The target is a PIN domain-containing protein from Archaea, and the binder is a nanobody, a single antibody domain that meets its target mainly through three loops: CDR1, CDR2 and CDR3. The site poses a mixed chemical problem. Greasy side chains form a patch that wants to be covered, while acidic residues close by want polar or positively charged partners. A binder has to satisfy both at once.

Target sequence: MIEFVLDSYAIIEFLKGNKKFEKYFDEGKSVTTKLQMAEVYFNVLRDFGELMAEYDYDSLIGFEHPLSDETIKGAMRKRLELKQKGKDISYADAIGYQLSLDLKAKFITGDNEFRDLENVIFIK

Starting nanobody: EVQLVESGGGLVQPGGSLRLSCAASGYPFKHYNYGWYRQAPGKGREFVAAITYTGITLYADSVKGRFTISRDNSKNTVYLQMNSLRAEDTAVYYCAAQLFLVGGPIYWGQGTQVTVSS

A model of the two together, with the target as the first chain:
């Protein structure tokens, strides 16, 4: 059963050796989306080059959860709602968060904008 | 708990072959990448080969064409076929499991000695 949705920050901190995130990288319990994968790919590409980015992206494919149109639309409605409350979250984070709500899984993030929201495990 | 146990090391003459095996237990094997590293006396541990969970391989230049990494996910085992061995291949060979090649935690085996000499 899926328990966690990982934002890009969580994955990048795991790469940096931050032990606080290690327990959330559990095969079969954790997922992410293509949008988070794109952000991680960019970070690895920038810092380590194309060959390493290709290899580590292949590892991320095992964590990918597909995105439905319903999740995408729900995420954009959620992003608008949060913007109206003074929160400025990215498209990728809105989609990851909405996916976590749809799956009844926890959204693992280090972004302060999510600190007070339901269904979030905030780790910095 | 995660365990990696290497086997297949030994003494071999230059030009000979060995096949190393690494049996893994205690963690998700589907999404982990496996690698082989080696450490000669007085030197740091150096990369030899890696294989992703989907079967994409990477080799150090010094072993390319002579070594082949493979995996059998049904047996939770990774292999290193070493051909055309040279004296400079002498080292302790370590199996490793890691989610990403560029960082994050690495789980290490105990190592197996490979000695190439006349």
């Amino acid at each position: 059963m899926i328990e966690f949705v990982l934002d890009s920050y969580a994955i990048i901190e795991f790469l940096k050796g931050n032990k606080k995130f290690e327990k959330y990288f559990d095969e079969g319990k954790s997922v992410t989306t293509k949008l988070q994968m794109a952000e991680v790919y960019f970070n690895v590409l920038r810092d380590f080059g194309e060959l390493m980015a290709e290899y580590d992206y292949d590892s991320l494919i095992g964590f990918e959860h597909p995105l439905s149109d319903e999740t995408i639309k729900g995420a954009m409605r959620k992003r608008l709602e949060l913007k109206q409350k003074g929160k400025d979250i990215s498209y990728a984070d809105a989609i990851g968060y909405q996916l976590s709500l749809d799956l009844k899984a926890k959204f693992i993030t280090g972004d302060n904008e999510f600190r007070d929201l339901e269904n979030v495990i905030f780790i910095k | 708990e995660v365990q990696l146990v290497e086997s297949g090391g030994g003494l071999v003459q230059p030009g000979g072959s060995l096949r190393l095996s690494c049996a893994a237990s205690g963690y998700p094997f589907k999404h982990y990448n496996y690698g082989w590293y080696r450490q000669a006396p007085g030197k740091g541990r150096e990369f030899v080969a890696a294989i992703t969970y989907t079967g994409i391989t990477l080799y150090a230049d010094s072993v390319k064409g002579r070594f082949t990494i493979s995996r059998d996910n049904s047996k939770n085992t990774v292999y290193l076929q070493m051909n055309s061995l040279r004296a400079e291949d002498t080292a302790v060979y370590y199996c490793a499991a890691q989610l990403f090649l560029v960082g994050g935690p690495i789980y290490w085996g105990q190592g197996t000695q490979v000695t190439v000499s006349s």

Both chains are numbered sequentially along the sequences shown, not by an antibody scheme. All structures and all effects on binding described here come from computer modelling; none has been measured in the laboratory.

On the target, Phe14, Leu15, Phe25, Val44, Phe48, Met52, Leu60 and Phe63 supply the greasy surface. Glu22, Glu27, Asp56 and Asp58 supply negative charge, and Tyr55 offers both an aromatic ring and a hydroxyl. In the starting nanobody, CDR3 covers the greasy patch with Leu99, Phe100, Leu101 and Val102, while CDR1 and CDR2 mostly address Glu27, Tyr55, Asp58 and Ser59.

## Variant 1: Y53R and L101F

The first variant combines Y53R in CDR2 with L101F in CDR3. Its predicted binding is stronger than that of the starting design, so it becomes the current lead. Tyr53 rests against the target's Gly62; Arg53 instead turns to Asp58, packing against it and hydrogen-bonding to its backbone. A positive charge probably suits this acidic neighbourhood. Phe101 keeps what Leu101 had: packing on Tyr55 and a hydrogen bond from its own backbone to Asp56. There is a cost, since Thr52 and Ile56 lose contacts with Tyr55 and Thr52 also loses its hydrogen bond to Asp58. The two substitutions arrive together, so the gain cannot be assigned to either.

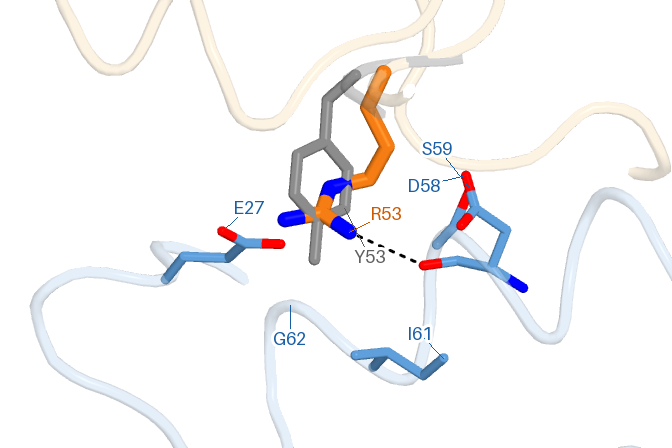
Close-up of Y53R, with the old side chain in gray, the new one in orange and target residues, including Glu27, Asp58 and Gly62, in blue. Dashes in these pictures mark polar contacts in a single prediction; only those that persist from model to model count as bonds in the text.

## Variant 2: H31R and G103A

Here H31R in CDR1 is paired with G103A in CDR3. By the model, this variant is far less likely to bind, and the current lead stays. In the lead, His31 packs on the target's Glu27 and Gly103 only grazes Leu15. With both residues changed, the model no longer settles on a reliable placement, so there are no new contacts to interpret. The old contacts do not explain so large a drop, particularly as arginine opposite glutamate looks reasonable on charge alone.

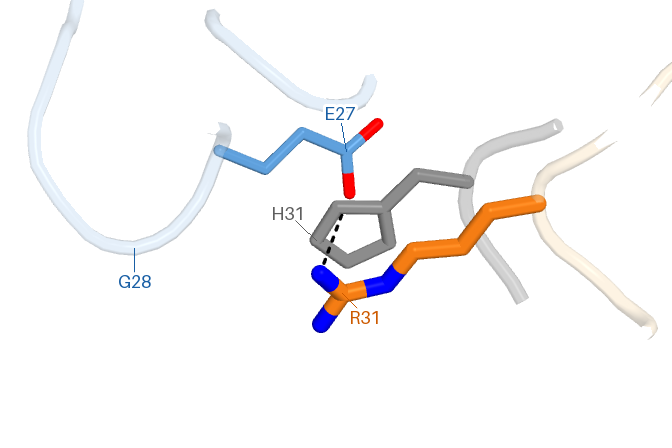
Close-up of H31R, with the target's Glu27 and Gly28.

## Variant 3: I56F, F100Y, F101E and P105Y

This variant makes four substitutions: I56F in CDR2, and F100Y, F101E and P105Y in CDR3. The modelled interaction gets much weaker, and the lead is kept. Phe100 is the lead's main greasy anchor, reaching Phe14, Leu15, Phe25, Leu60 and Phe63 on the target. Phe101 covers Tyr55, Pro105 sits on Phe14 and Glu22, and Ile56 lightly touches Tyr55. No dependable arrangement replaces these contacts. One plausible contributor is Glu101, which brings a negative charge close to Asp56, but the four changes cannot be separated.

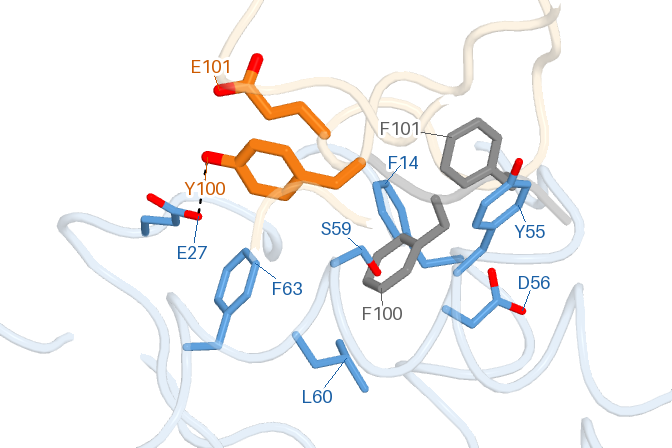
Close-up of F100Y and F101E, with target residues including Phe14, Tyr55, Asp56 and Phe63.

## Variant 4: H31K, T54Y, L58W and F101R

Next come H31K in CDR1, T54Y and L58W in CDR2, and F101R in CDR3. Predicted binding is far weaker, and the lead does not change. The substitutions touch His31 on Glu27, Thr54 with its hydrogen bond to Asp58, and Leu58 and Phe101, both packed on Tyr55. The model finds no trustworthy pose for the altered nanobody. Replacing aromatic Phe101 with a charged side chain may cost some of the greasy cover, though any of the four could be responsible.

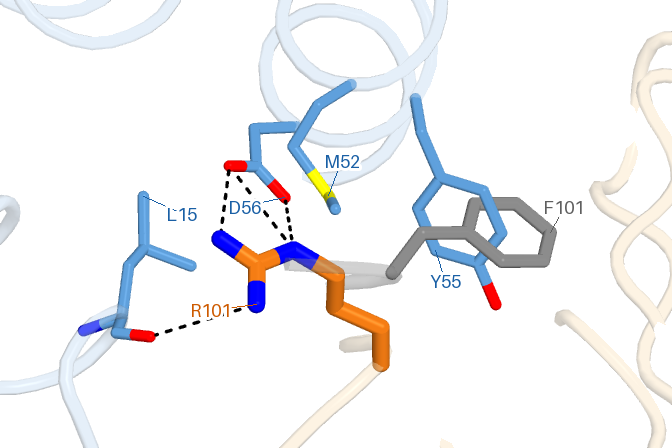
Close-up of F101R, with the target's Leu15, Met52, Tyr55 and Asp56.

## Variant 5: N33L, T52S, I56T and F100V

This variant carries N33L in CDR1, T52S and I56T in CDR2, and F100V in CDR3. It is much less likely to bind, by the model, so the lead stands. Asn33 hydrogen-bonds to the target's Ser59, while Thr52 and Ile56 make only slight contacts. Phe100 fills the greasy patch. Once again the predicted complex is too uncertain to read. Valine is much smaller than phenylalanine and probably leaves part of that patch uncovered, but the group does not isolate this effect.

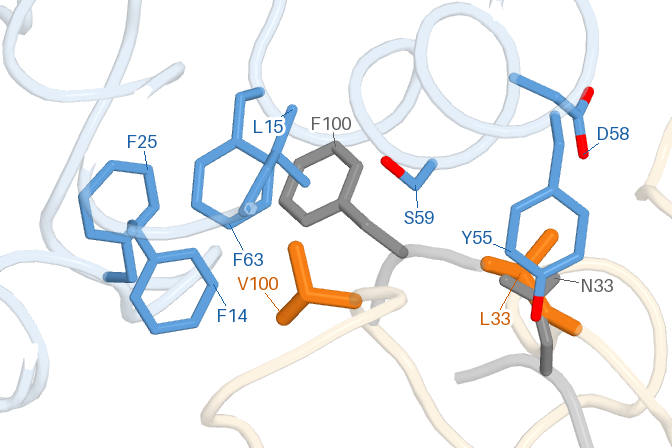
Close-up of F100V and N33L, with target residues including Phe14, Phe25, Ser59 and Phe63.

## Variant 6: L99N, F100M, V102I and P105N

All four substitutions now fall in CDR3: L99N, F100M, V102I and P105N. The modelled interaction weakens severely, and the current lead is retained. Leu99 packs on the target's Phe14, and Val102 lies among Leu15, Val44, Phe48 and Met52; both also make backbone hydrogen bonds, to Ser59 and Asp56 respectively. With the loop rewritten, the model cannot place it with confidence. Polar asparagine is likely a poor match for the greasy surface under Leu99, although the shared blame cannot be divided.

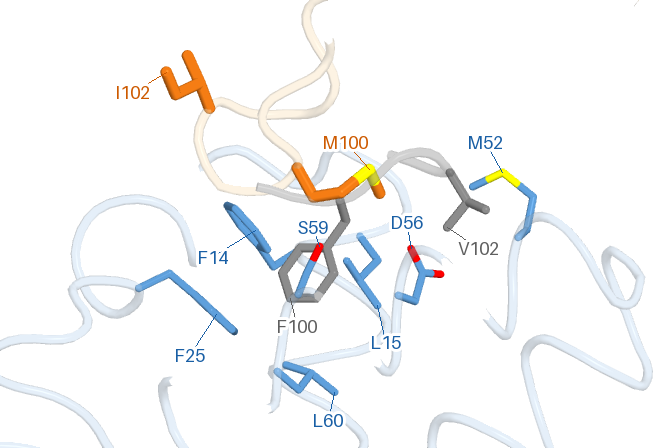
Close-up of F100M and V102I, with target residues including Phe14, Leu15, Phe25 and Met52.

## Variant 7: P28A, L58I, F101L and G103F

The set here is P28A in CDR1, L58I in CDR2, and F101L and G103F in CDR3. Predicted binding falls a long way, leaving the lead in place. Pro28 has no lasting contact with the target to lose, and Leu101 merely restores the starting residue. Leu58 packs on Tyr55, and Gly103 brushes Leu15. No reliable complex emerges. The jump from glycine to bulky phenylalanine at 103 may be hard to accommodate, but this remains an inference from a group of four.

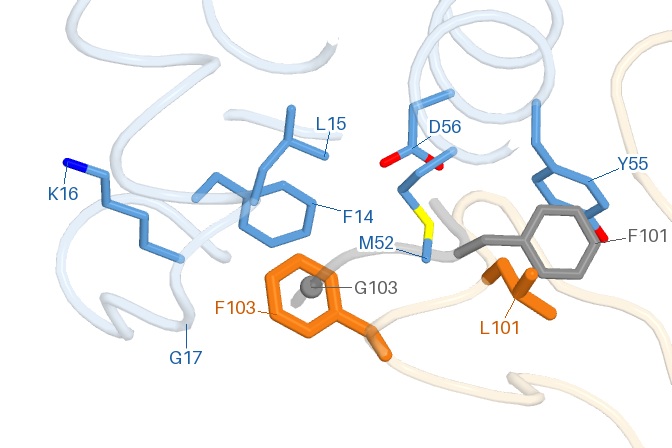
Close-up of F101L and G103F, with target residues including Phe14, Leu15, Met52 and Tyr55.

## Variant 8: N33S and T54S

This variant places serine at two positions, N33S in CDR1 and T54S in CDR2. Predicted binding is essentially unchanged, and the lead is not replaced. Ser33 only grazes the target's Ser59, where Asn33 hydrogen-bonds to it. Ser54 keeps the side-chain hydrogen bond to Asp58 and adds one from its backbone, while Thr52 regains a hydrogen bond to Asp58. Threonine and serine both carry a hydroxyl, which probably explains why position 54 tolerates the exchange.

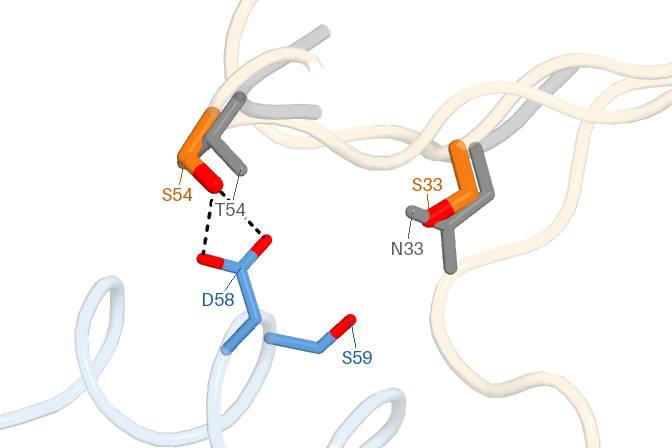
Close-up of T54S and N33S, with the target's Asp58 and Ser59.

## Variant 9: N33S and T52S

N33S returns, this time with T52S in CDR2. The variant is more likely to bind, by the model, and becomes the current lead. Ser33 now hydrogen-bonds to the target's Tyr55 and packs on it. Ser52 packs on Tyr55 and Asp58, with a backbone hydrogen bond to the first and a side-chain hydrogen bond to the second; Thr52 barely reaches either. Nearby, Ala50, Ile51 and Thr54 also gain contacts. Small, polar serines seem well suited to this polar edge. N33S brings no gain alongside T54S, so its partner matters, but T52S is not tested alone.

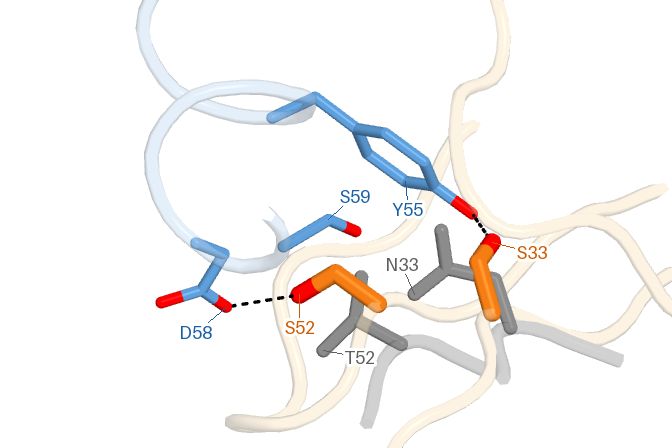
Close-up of T52S and N33S, with the target's Tyr55, Asp58 and Ser59.

## Variant 10: H31R and V102L

H31R is tried again, now with V102L in CDR3. The modelled interaction is about as strong as before, so the lead remains. His31 hydrogen-bonds to the target's Glu27; Arg31 forms a salt bridge with it instead. Leu102 keeps Val102's greasy contacts with Leu15, Val44, Phe48 and Met52, along with the backbone hydrogen bond to Asp56, but no longer packs on Asp56. Phe100 loses Phe25. One favourable contact with Glu27 appears to be traded for another.

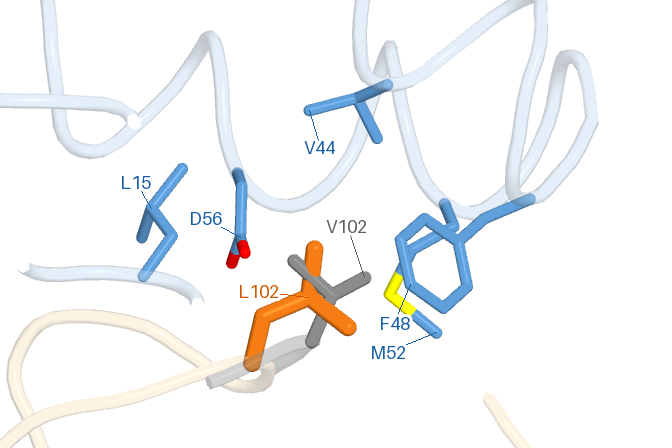
Close-up of V102L, with the target's Leu15, Val44, Phe48, Met52 and Asp56.

## Variant 11: Y27W, S33T, F100Y and F101H

This variant joins Y27W and S33T in CDR1 to F100Y and F101H in CDR3. It is predicted to bind far more weakly, and the lead is unchanged. Tyr27 hydrogen-bonds to the target's Asp26, Ser33 engages Tyr55, and Phe101 packs on Met52 and Tyr55. None of these contacts can be traced in the variant, whose modelled pose is unreliable. Tyr100 would bring a polar hydroxyl to a largely greasy patch, a possible but unproven part of the loss.

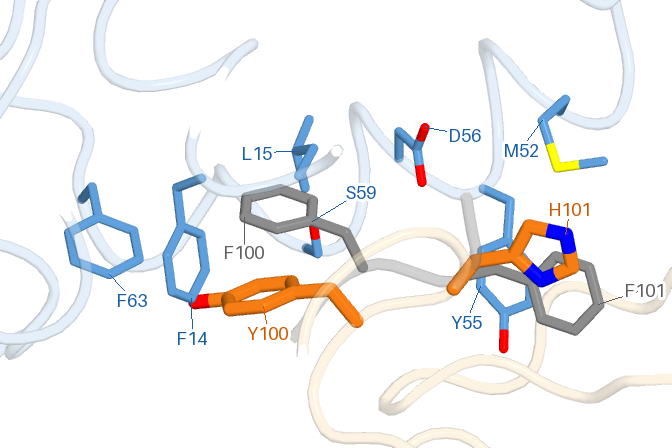
Close-up of F100Y and F101H, with target residues including Phe14, Met52, Tyr55 and Phe63.

## Variant 12: S52I and F101I

Isoleucine enters twice, through S52I in CDR2 and F101I in CDR3. By the model, binding becomes much less likely, and the lead holds. Ser52 contributes hydrogen bonds to both Tyr55 and Asp58 of the target, while Phe101 covers Met52 and Tyr55. The model offers no firm pose in their place. Isoleucine's side chain cannot hydrogen-bond to Asp58, which may account for part of the drop; the share due to F101I is unknown.

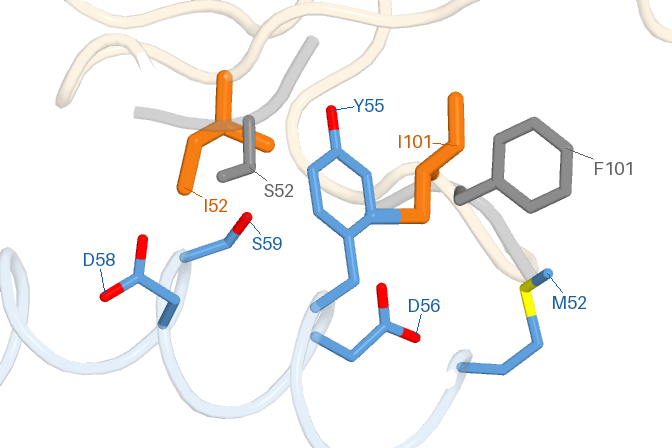
Close-up of F101I and S52I, with target residues including Met52, Tyr55, Asp56 and Asp58.

## Variant 13: H31R, V102L, G103A and I106L

H31R and V102L reappear, joined by G103A and I106L, also in CDR3. Predicted binding is stronger, and this variant becomes the current lead. Arg31 again forms its salt bridge with the target's Glu27, and Leu102 again fills the pocket. Ala103 packs on Phe14 and Leu15, Leu106 reaches Glu22, and Leu99 gains Phe25, while Pro105 gives up Phe14 and Glu22. Since H31R and V102L alone leave the prediction level, the gain points to the added pair, perhaps through the extra greasy cover from Ala103.

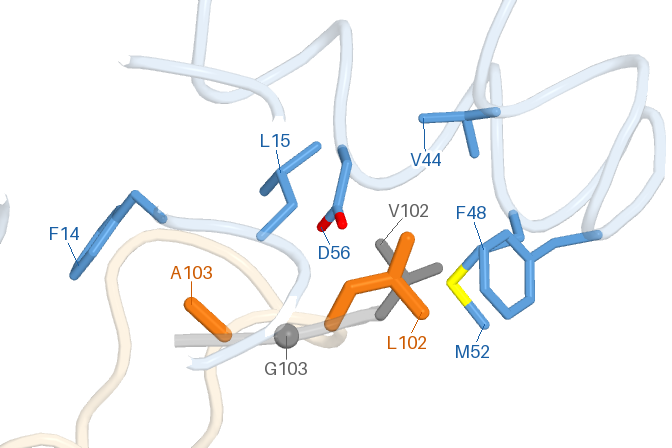
Close-up of V102L and G103A, with target residues including Phe14, Leu15, Phe48 and Met52.

## Variant 14: Q98I and F101M

Two CDR3 residues change here, through Q98I and F101M. The modelled interaction becomes far weaker, and the lead stays. Yet this time the contacts remain readable and look much alike. Met101 still packs on the target's Met52 and Tyr55 and keeps the backbone hydrogen bond to Asp56. Ile98 loses only a light touch on Tyr55, Leu58 loses Met52, and Leu99 gains Phe63. These small shifts do not explain the size of the fall.

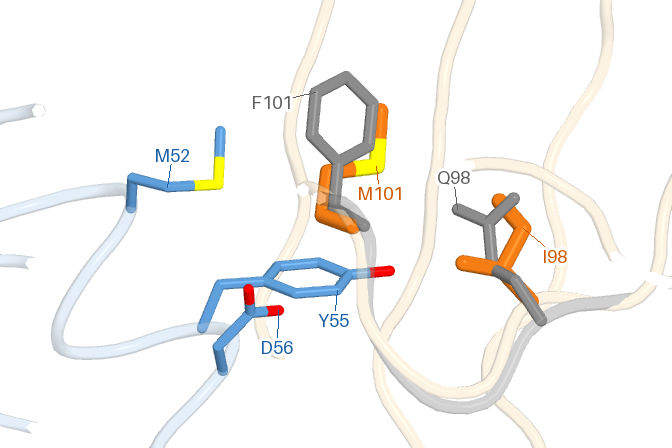
Close-up of F101M and Q98I, with the target's Met52, Tyr55 and Asp56.

## Variant 15: P28N, T54R, Q98S and F101E

The substitutions are P28N in CDR1, T54R in CDR2, and Q98S and F101E in CDR3. Predicted binding is weaker, and the lead is not displaced. Arg54 packs on the target's Asp58 and Ile61 but forfeits both hydrogen bonds that Thr54 makes to Asp58. Glu101 retains Phe101's contacts, including the backbone hydrogen bond to Asp56, yet its negative charge near that aspartate is probably unfavourable. Asn28, like Pro28, has no lasting contact, and Ser98 loses a faint one. The individual contributions remain unresolved.

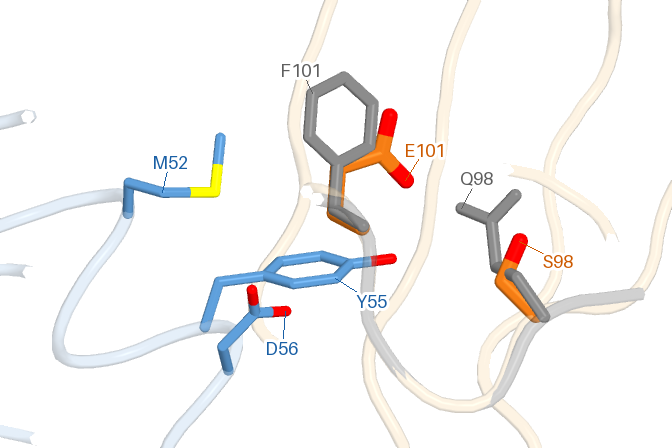
Close-up of F101E and Q98S, with the target's Met52, Tyr55 and Asp56.

## The best design and what this target wants

The best design overall is variant 13, and its predicted binding is far stronger than that of the starting nanobody.

Best nanobody: EVQLVESGGGLVQPGGSLRLSCAASGYPFKRYSYGWYRQAPGKGREFVAAISRTGITLYADSVKGRFTISRDNSKNTVYLQMNSLRAEDTAVYYCAAQLFFLAGPLYWGQGTQVTVSS

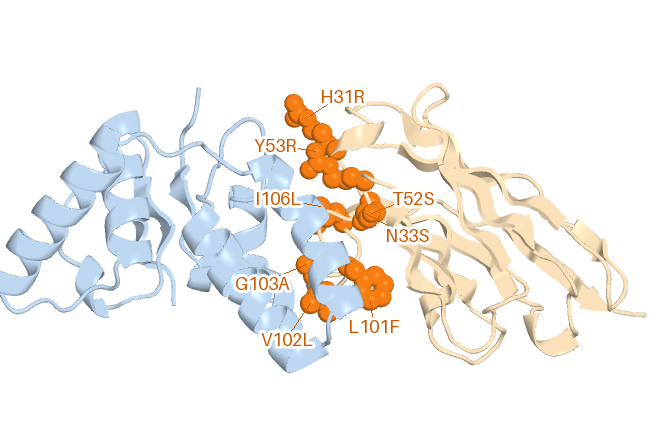
The whole complex, with the target in pale blue, the nanobody in pale orange and the side chains that differ from the start as orange spheres.

The predictions favor a greasy CDR3 core. Phe100 covers the patch from Phe14 to Phe63, and every variant that replaces it with tyrosine, valine or methionine falls far behind, though always alongside other changes. Phe101 belongs over Met52 and Tyr55; no later replacement there improves the prediction, whether charged, polar or aliphatic. Leucine suits positions 99 and 102. Alanine at 103 works in the best design, although it also appears in a variant that fails, so its value depends on context.

Around this core, the predictions favor small hydroxyl side chains facing Tyr55 and Asp58: serine at 33 and 52, and threonine or serine at 54. Arginine at 31 and 53 answers the acidic surface, forming salt bridges with Glu27 in the best design, but H31R alone is never shown to help.

What to avoid follows from the same chemistry: negative charge at 101 near Asp56, polar groups within the greasy core, and greasy side chains at 33 or 52, where hydrogen bonds are available. Most of these warnings come from grouped substitutions, so they are best treated as strong hints, not settled rules.